The target was an ABM domain-containing protein from Stappiaceae, possibly a single domain of it, with the sequence: MTEPCLELVVFKVKDADKARLARRAAQDTVSTYDGFLSWTAYEACEDKGLFADVVLWRDLNAAKAAADKVMKDPGFKAIMAEIDGLVTMSHYQADRTVTADAVAA

The starting design was a minibinder of 63 residues: MSKRRQSPSAYRMFRSLFRSIKKAAEKGEFDEETEDVIFNFGVLLRNFIKAGAVEQAREVLEE

The two are predicted to dock like this:
């Protein structure tokens, strides 16, 4: 079985309010793509306008196909317009997950 | 001082957009899909330069 591929995009935006709205449209668009599993949208806790997208795809090939498709999709234009610094866009396979089970009652 | 490069995934996307623009230019055709590709290429080019990935930008533009 193929393990999901993680896509990590870390970027700065021009206007956080506009970017949040544009991001919702991008999520709605991309959620319809073949191989899409999930998109969690993060904002940096201590750096305004620094965003991170964690997107899971069925596999790397699905992620690559989606990357090509999304750049031709009008639903992605608004978020692209707000990008003002690309820190990374990278793909990863999970290696090992360790979870904490130390929740105080 | 270290030279900066964007990730292989970012570079591949950037180059793919440039190749699409070249194809459109060779055909002499322009549509809304091509307009979006041109716009997105401009965004990536600006962000590669701002990140200091100038050699990668040159590699793509000279392809």
């Amino acid at each position: 079985m193929t393990e999901p591929c993680l896509e990590l995009v870390v970027f700065k935006v021009k206007d956080a309010d506009k970017a949040r709205l544009a991001r919702r449209a991008a999520q709605d668009t991309v959620s319809t793509y073949d191989g899409f599993l999930s998109w969690t949208a993060y904002e940096a806790c201590e750096d305004k306008g620094l965003f991170a997208d964690v997107v899971l795809w069925r596999d790397l090939n699905a992620a690559k196909a989606a990357a090509d498709k999304v750049m031709k999709d009008p639903g992605f234009k608004a978020i692209m317009a707000e990008i003002d610094g690309l820190v990374t866009m990278s793909h990863y396979q999970a290696d090992r997950t360790v979870t904490a089970d130390a929740v105080a009652a | 001082m270290s030279k900066r490069r964007q990730s292989p995934s970012a570079y591949r996307m950037f180059r793919s957009l440039f190749r699409s623009i070249k194809k459109a230019a060779e055909k002499g055709e322009f549509d809304e899909e091509t307009e979006d590709v041109i716009f997105n290429f401009g965004v990536l080019l600006r962000n590669f330069i701002k990140a200091g990935a100038v050699e990668q930008a040159r590699e793509v533009l000279e392809e």

The site combined a helical stretch of the target, from K64 to A81, with the loop and strand that follow, from I83 to H91. It offered nonpolar side chains such as M71, M80 and M89, charged ones such as D68, K72, K77 and D84, and exposed backbone. The binder met it with an N-terminal loop and its first two helices. All structures and effects described here came from computation, not from experiment. At each step, a mutation was made in the best design so far, called the reference, and judged against it.

Step 1 tried F39→W in the binder's second helix, and the predicted effect was negative. F39 had rested against the target's K77 and A81. The tryptophan variant could not be placed on the target with confidence, so its contacts were unknown. The larger double ring may have been too bulky for a surface that suited phenylalanine.

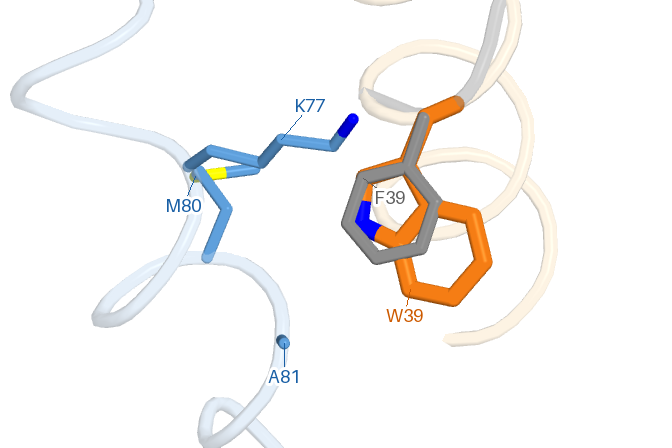
F39→W beside the target's K77, M80 and A81, with the old side chain in gray, the new one in orange and target residues in blue. Each close-up shows one of several predicted models, with close polar atoms joined by dashes; the description keeps to bonds found in a majority of the models.

With L17→E in the first helix, step 2 came out far behind in the prediction. L17 had made a nonpolar contact with the target's M71, and no reliable arrangement of the complex emerged for the glutamate. A likely reason is that a carboxylate pressed against methionine loses contact with water and gains no opposite charge in return.

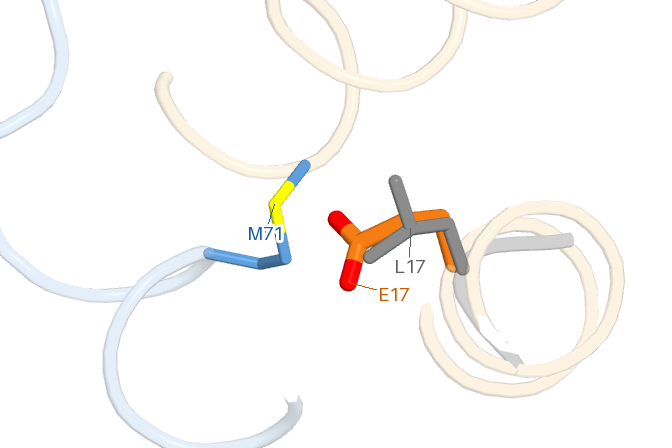
L17→E, shown with M71 of the target.

Step 3, N40→F in the second helix, gave a design predicted to bind more weakly. N40 had hydrogen-bonded to the backbone of the target's M71 while lying against M71 and M80. The model of the variant was too uncertain to read, but a phenyl ring cannot form that bond and needs much more room.

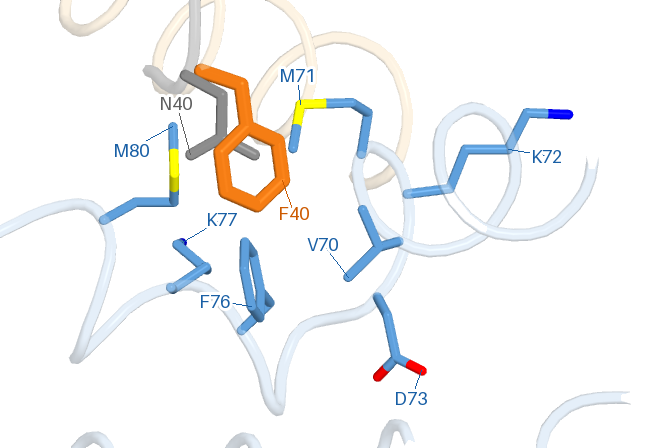
N40→F amid target residues including M71, K72, K77 and M80.

In step 4, D36→T in the second helix made the modelled interaction much stronger. The aspartate had formed a salt bridge with the target's K77. Threonine instead lay against both K72 and K77, and the binder's E32 gained a contact with the target's P74. Lysine has a long hydrocarbon stem beneath its charge, and fitting a small neutral residue against those stems may have been worth more than the ion pair. T36 was carried into the new reference.

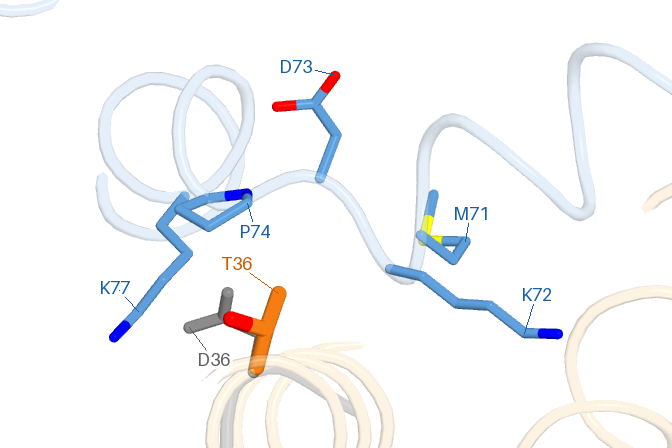
D36→T with the target's K72, P74 and K77.

Step 5 introduced F39→L, which was far inferior by the score. Where the phenyl ring had covered the target's K77 and A81, leucine only grazed K77. Being hydrophobic was evidently not enough. Since tryptophan had also fallen behind, the position seemed to need the particular reach and shape of phenylalanine.

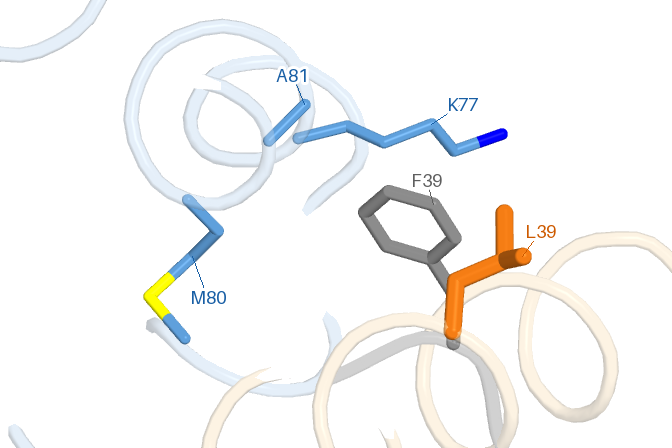
F39→L near K77, M80 and A81 of the target.

E32→I, early in the second helix, left the prediction about level in step 6. Isoleucine touched the target's P74 as glutamate had, while the binder's M13 lost its contact with the target's A67. A more hydrophobic neighbour for the proline brought no apparent net benefit, and E32 stayed.

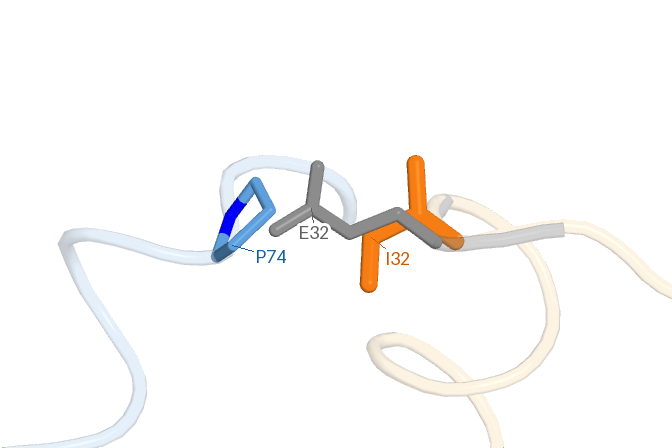
E32→I next to the target's P74.

For N40→V, in step 7, the predicted effect was negative. Valine kept the contact with the target's M80 but lost both the packing against M71 and the hydrogen bond to its backbone. A large and a small nonpolar replacement had now each done worse, which suggested that the asparagine amide mattered even between methionines.

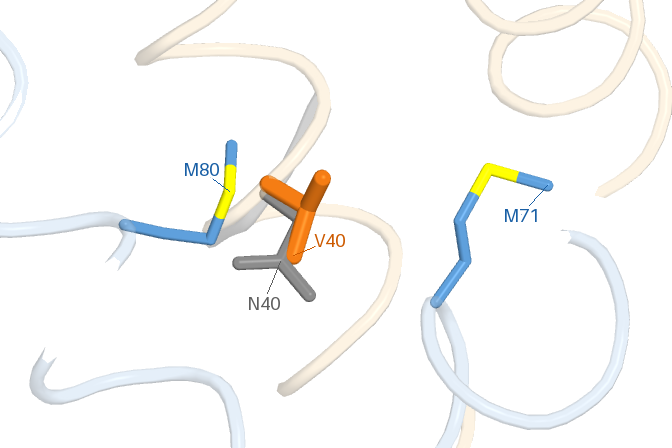
N40→V with target residues M71 and M80.

Step 8 made K50→W near the end of the second helix, and the modelled interaction got weaker. Lysine had held the target's D84 through a salt bridge and a hydrogen bond to its backbone. Tryptophan found no lasting contact with the target, so the mutation appeared to give up a well-matched polar pairing for bulk that went unused.

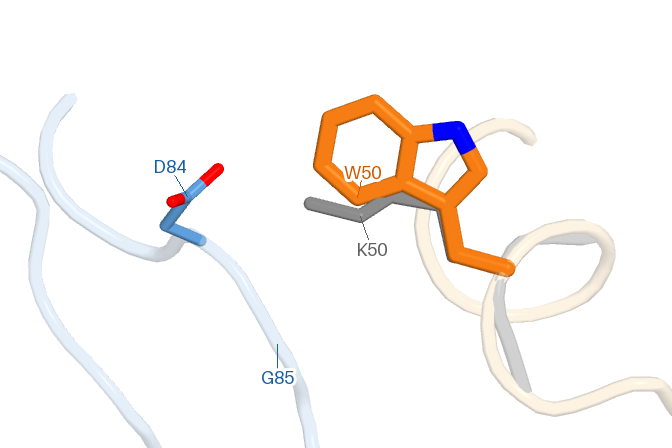
K50→W alongside the target's D84 and G85.

N47→Q, also in the second helix, came out ahead in the prediction at step 9. In the reference, asparagine had hydrogen-bonded to the backbone of the target's G85 and L86. Glutamine kept those bonds, added one to the backbone of I83, and settled against I83 and L86, although the binder's M13 lost touch with the target's A67. The extra methylene probably let the same amide chemistry reach further along the loop. The reference now carried T36 and Q47.

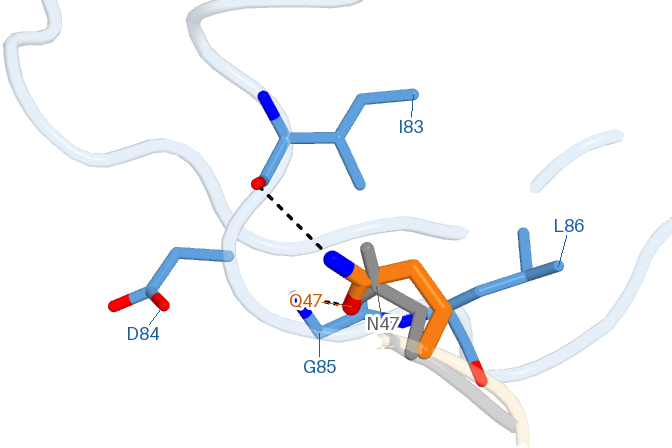
N47→Q at the target's I83, D84, G85 and L86.

Step 10, V43→I in the middle of the second helix, made no appreciable difference to the score. Both side chains sat against the target's M80. The additional carbon was accommodated but reached no new partner, and valine was retained.

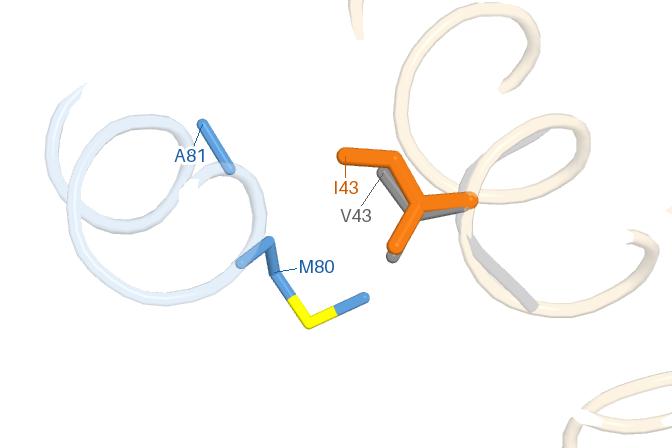
V43→I, shown with the target's M80 and A81.

After V37→M in the second helix, the design of step 11 was predicted to bind more tightly. Methionine lay against the target's K72, as valine had, and the contacts that changed were elsewhere. The binder's R12 gained a salt bridge with the target's D68 and a hydrogen bond to the backbone of K64, and its positive charge no longer sat close to that lysine's. M13 of the binder regained the target's A67, while Q47 gave up its hydrogen bond to the target's I83. The longer, flexible side chain may have let the first helix seat differently, though the link was indirect. M37 joined T36 and Q47 in the reference.

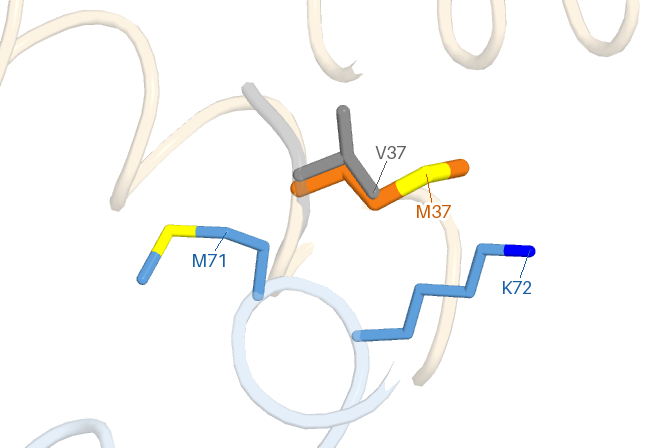
V37→M beside M71 and K72 of the target.

In step 12, the predicted effect of M13→I in the first helix was neutral. Methionine had touched the target's A67, M71 and M89. Isoleucine kept A67 and M71 but exchanged M89 for D68, and the binder's L44 picked up a contact with M71. Gains and losses seemed to cancel, so M13 remained.

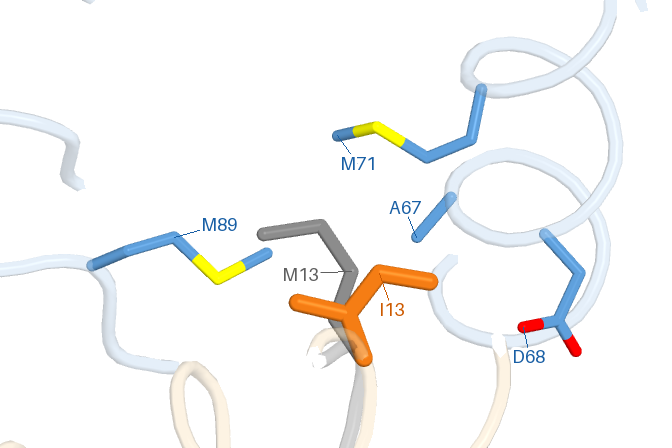
M13→I among the target's A67, D68, M71 and M89.

Step 13 placed S20→E in the first helix and finished about even with the reference. Serine had scarcely reached the target's K72, whereas glutamate lay along it and formed a salt bridge. The new contact did not translate into a gain, perhaps because a surface ion pair often does little more than repay the water and flexibility it costs. The mutation was not kept.

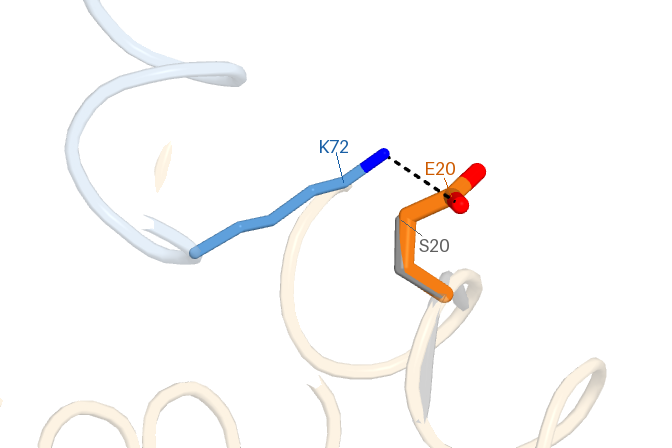
S20→E with the target's K72.

The modelled interaction was essentially unchanged by E32→D in step 14. Glutamate had reached the target's P74, while the shorter aspartate had no consistent partner. Together with the isoleucine result, this suggested that the proline contact contributed little, and the reference stayed as it was.

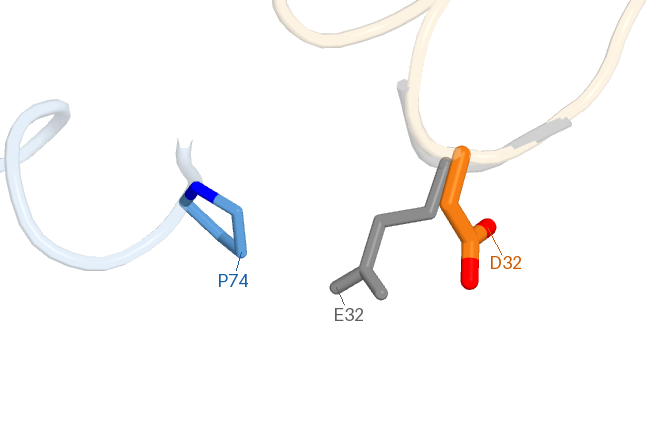
E32→D, shown with P74 of the target.

S9→Q, at the start of the first helix, was inferior by the score in step 15. Serine had sat against the target's M89 and hydrogen-bonded to H91. Glutamine touched both but did not form the bond. Elsewhere, the binder's R46 gained a salt bridge with the target's D84 while coming near the like charge of K14. Glutamine was probably too long to put its polar end where the hydroxyl had been.

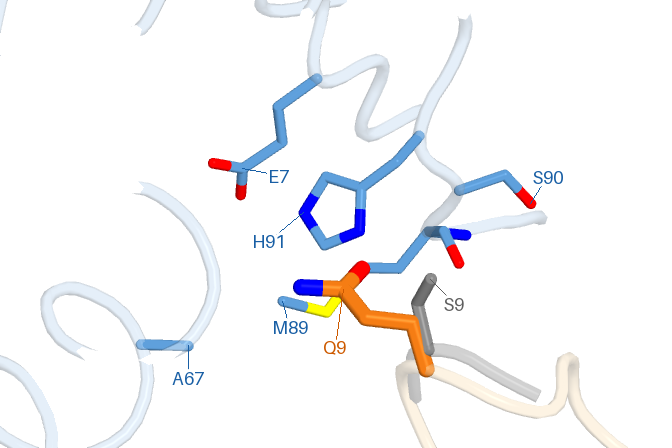
S9→Q near target residues including M89, S90 and H91.

Step 16 tested Q47→H, and the variant was predicted to bind more weakly. Histidine hydrogen-bonded to the backbone of the target's I83 and leaned on I83 and D84, but it lost glutamine's bonds to G85 and L86 and the packing against L86. Asparagine had also made those bonds, so an amide appeared to fit this loop in a way that the rigid ring could not.

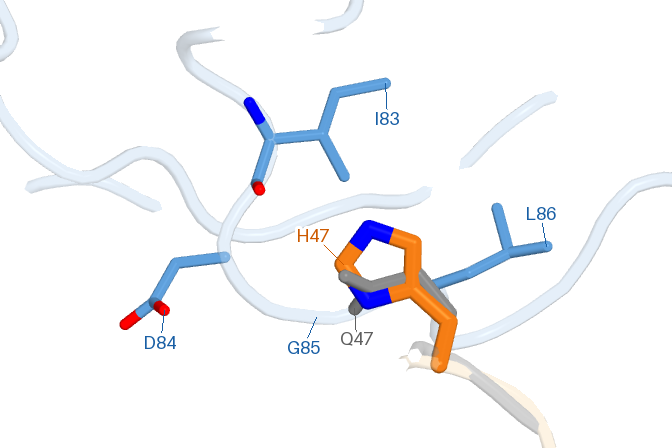
Q47→H along the target loop from I83 to L86.

With S9→A, step 17 came out behind in the prediction. Alanine preserved the contact with the target's M89 but had no hydroxyl to offer H91, and the binder's R12 lost its bond to the backbone of the target's K64. A longer and a shorter replacement had each lost the H91 bond and done worse, pointing to that bond as the likely value of serine.

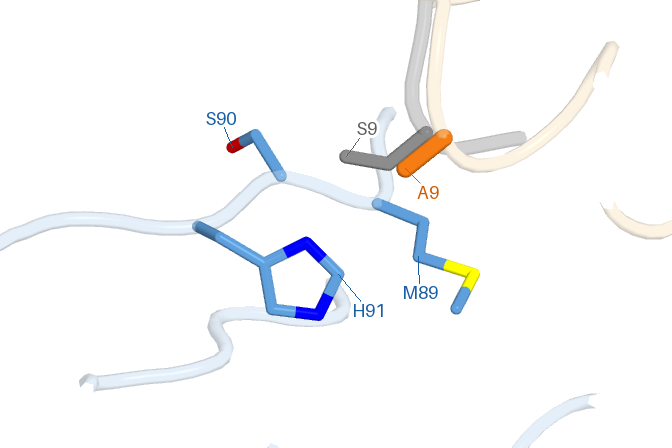
S9→A beside the target's M89, S90 and H91.

The best design overall was the reference from step 11, which combined D36→T, N47→Q and V37→M and was predicted to bind much more tightly than the start, with a confidently modelled interface. Its sequence was: MSKRRQSPSAYRMFRSLFRSIKKAAEKGEFDEETETMIFNFGVLLRQFIKAGAVEQAREVLEE

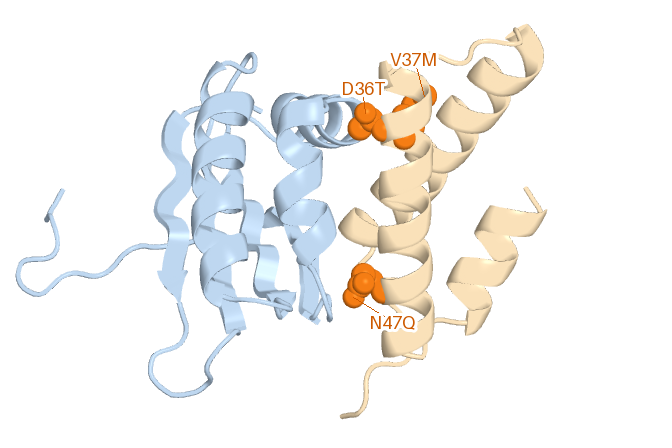
The whole final complex, with the target in pale blue, the binder in pale orange and the side chains that differ from the start as orange spheres.

Against this target, the predictions favored a nonpolar centre with precisely placed hydrogen bonds. The binder's M13 and L17 covered the target's M71, V43 and L44 covered M80, and a phenylalanine at binder position 39 suited K77 and A81. The preferred polar side chains were serine at 9 for the target's H91, asparagine at 40 for the M71 backbone, glutamine at 47 for the G85 and L86 backbone, and lysine at 50 for D84. Near the target's K72 and K77, a small neutral threonine at 36 did much better than aspartate, and a long methionine at 37 did better than valine. The binder's Q6, S7, R12 and S16 also made polar contacts in the final model, but were never varied.

The predictions disfavored a negative charge at binder position 17, either tryptophan or leucine at 39, and replacements that gave up the hydrogen bonds of positions 9, 40, 47 and 50. They were largely indifferent to the changes tried at 13, 20, 32 and 43, even one that added a salt bridge. On the whole, they favored side chains whose length and chemistry matched their partners over a simple addition of bulk or charge.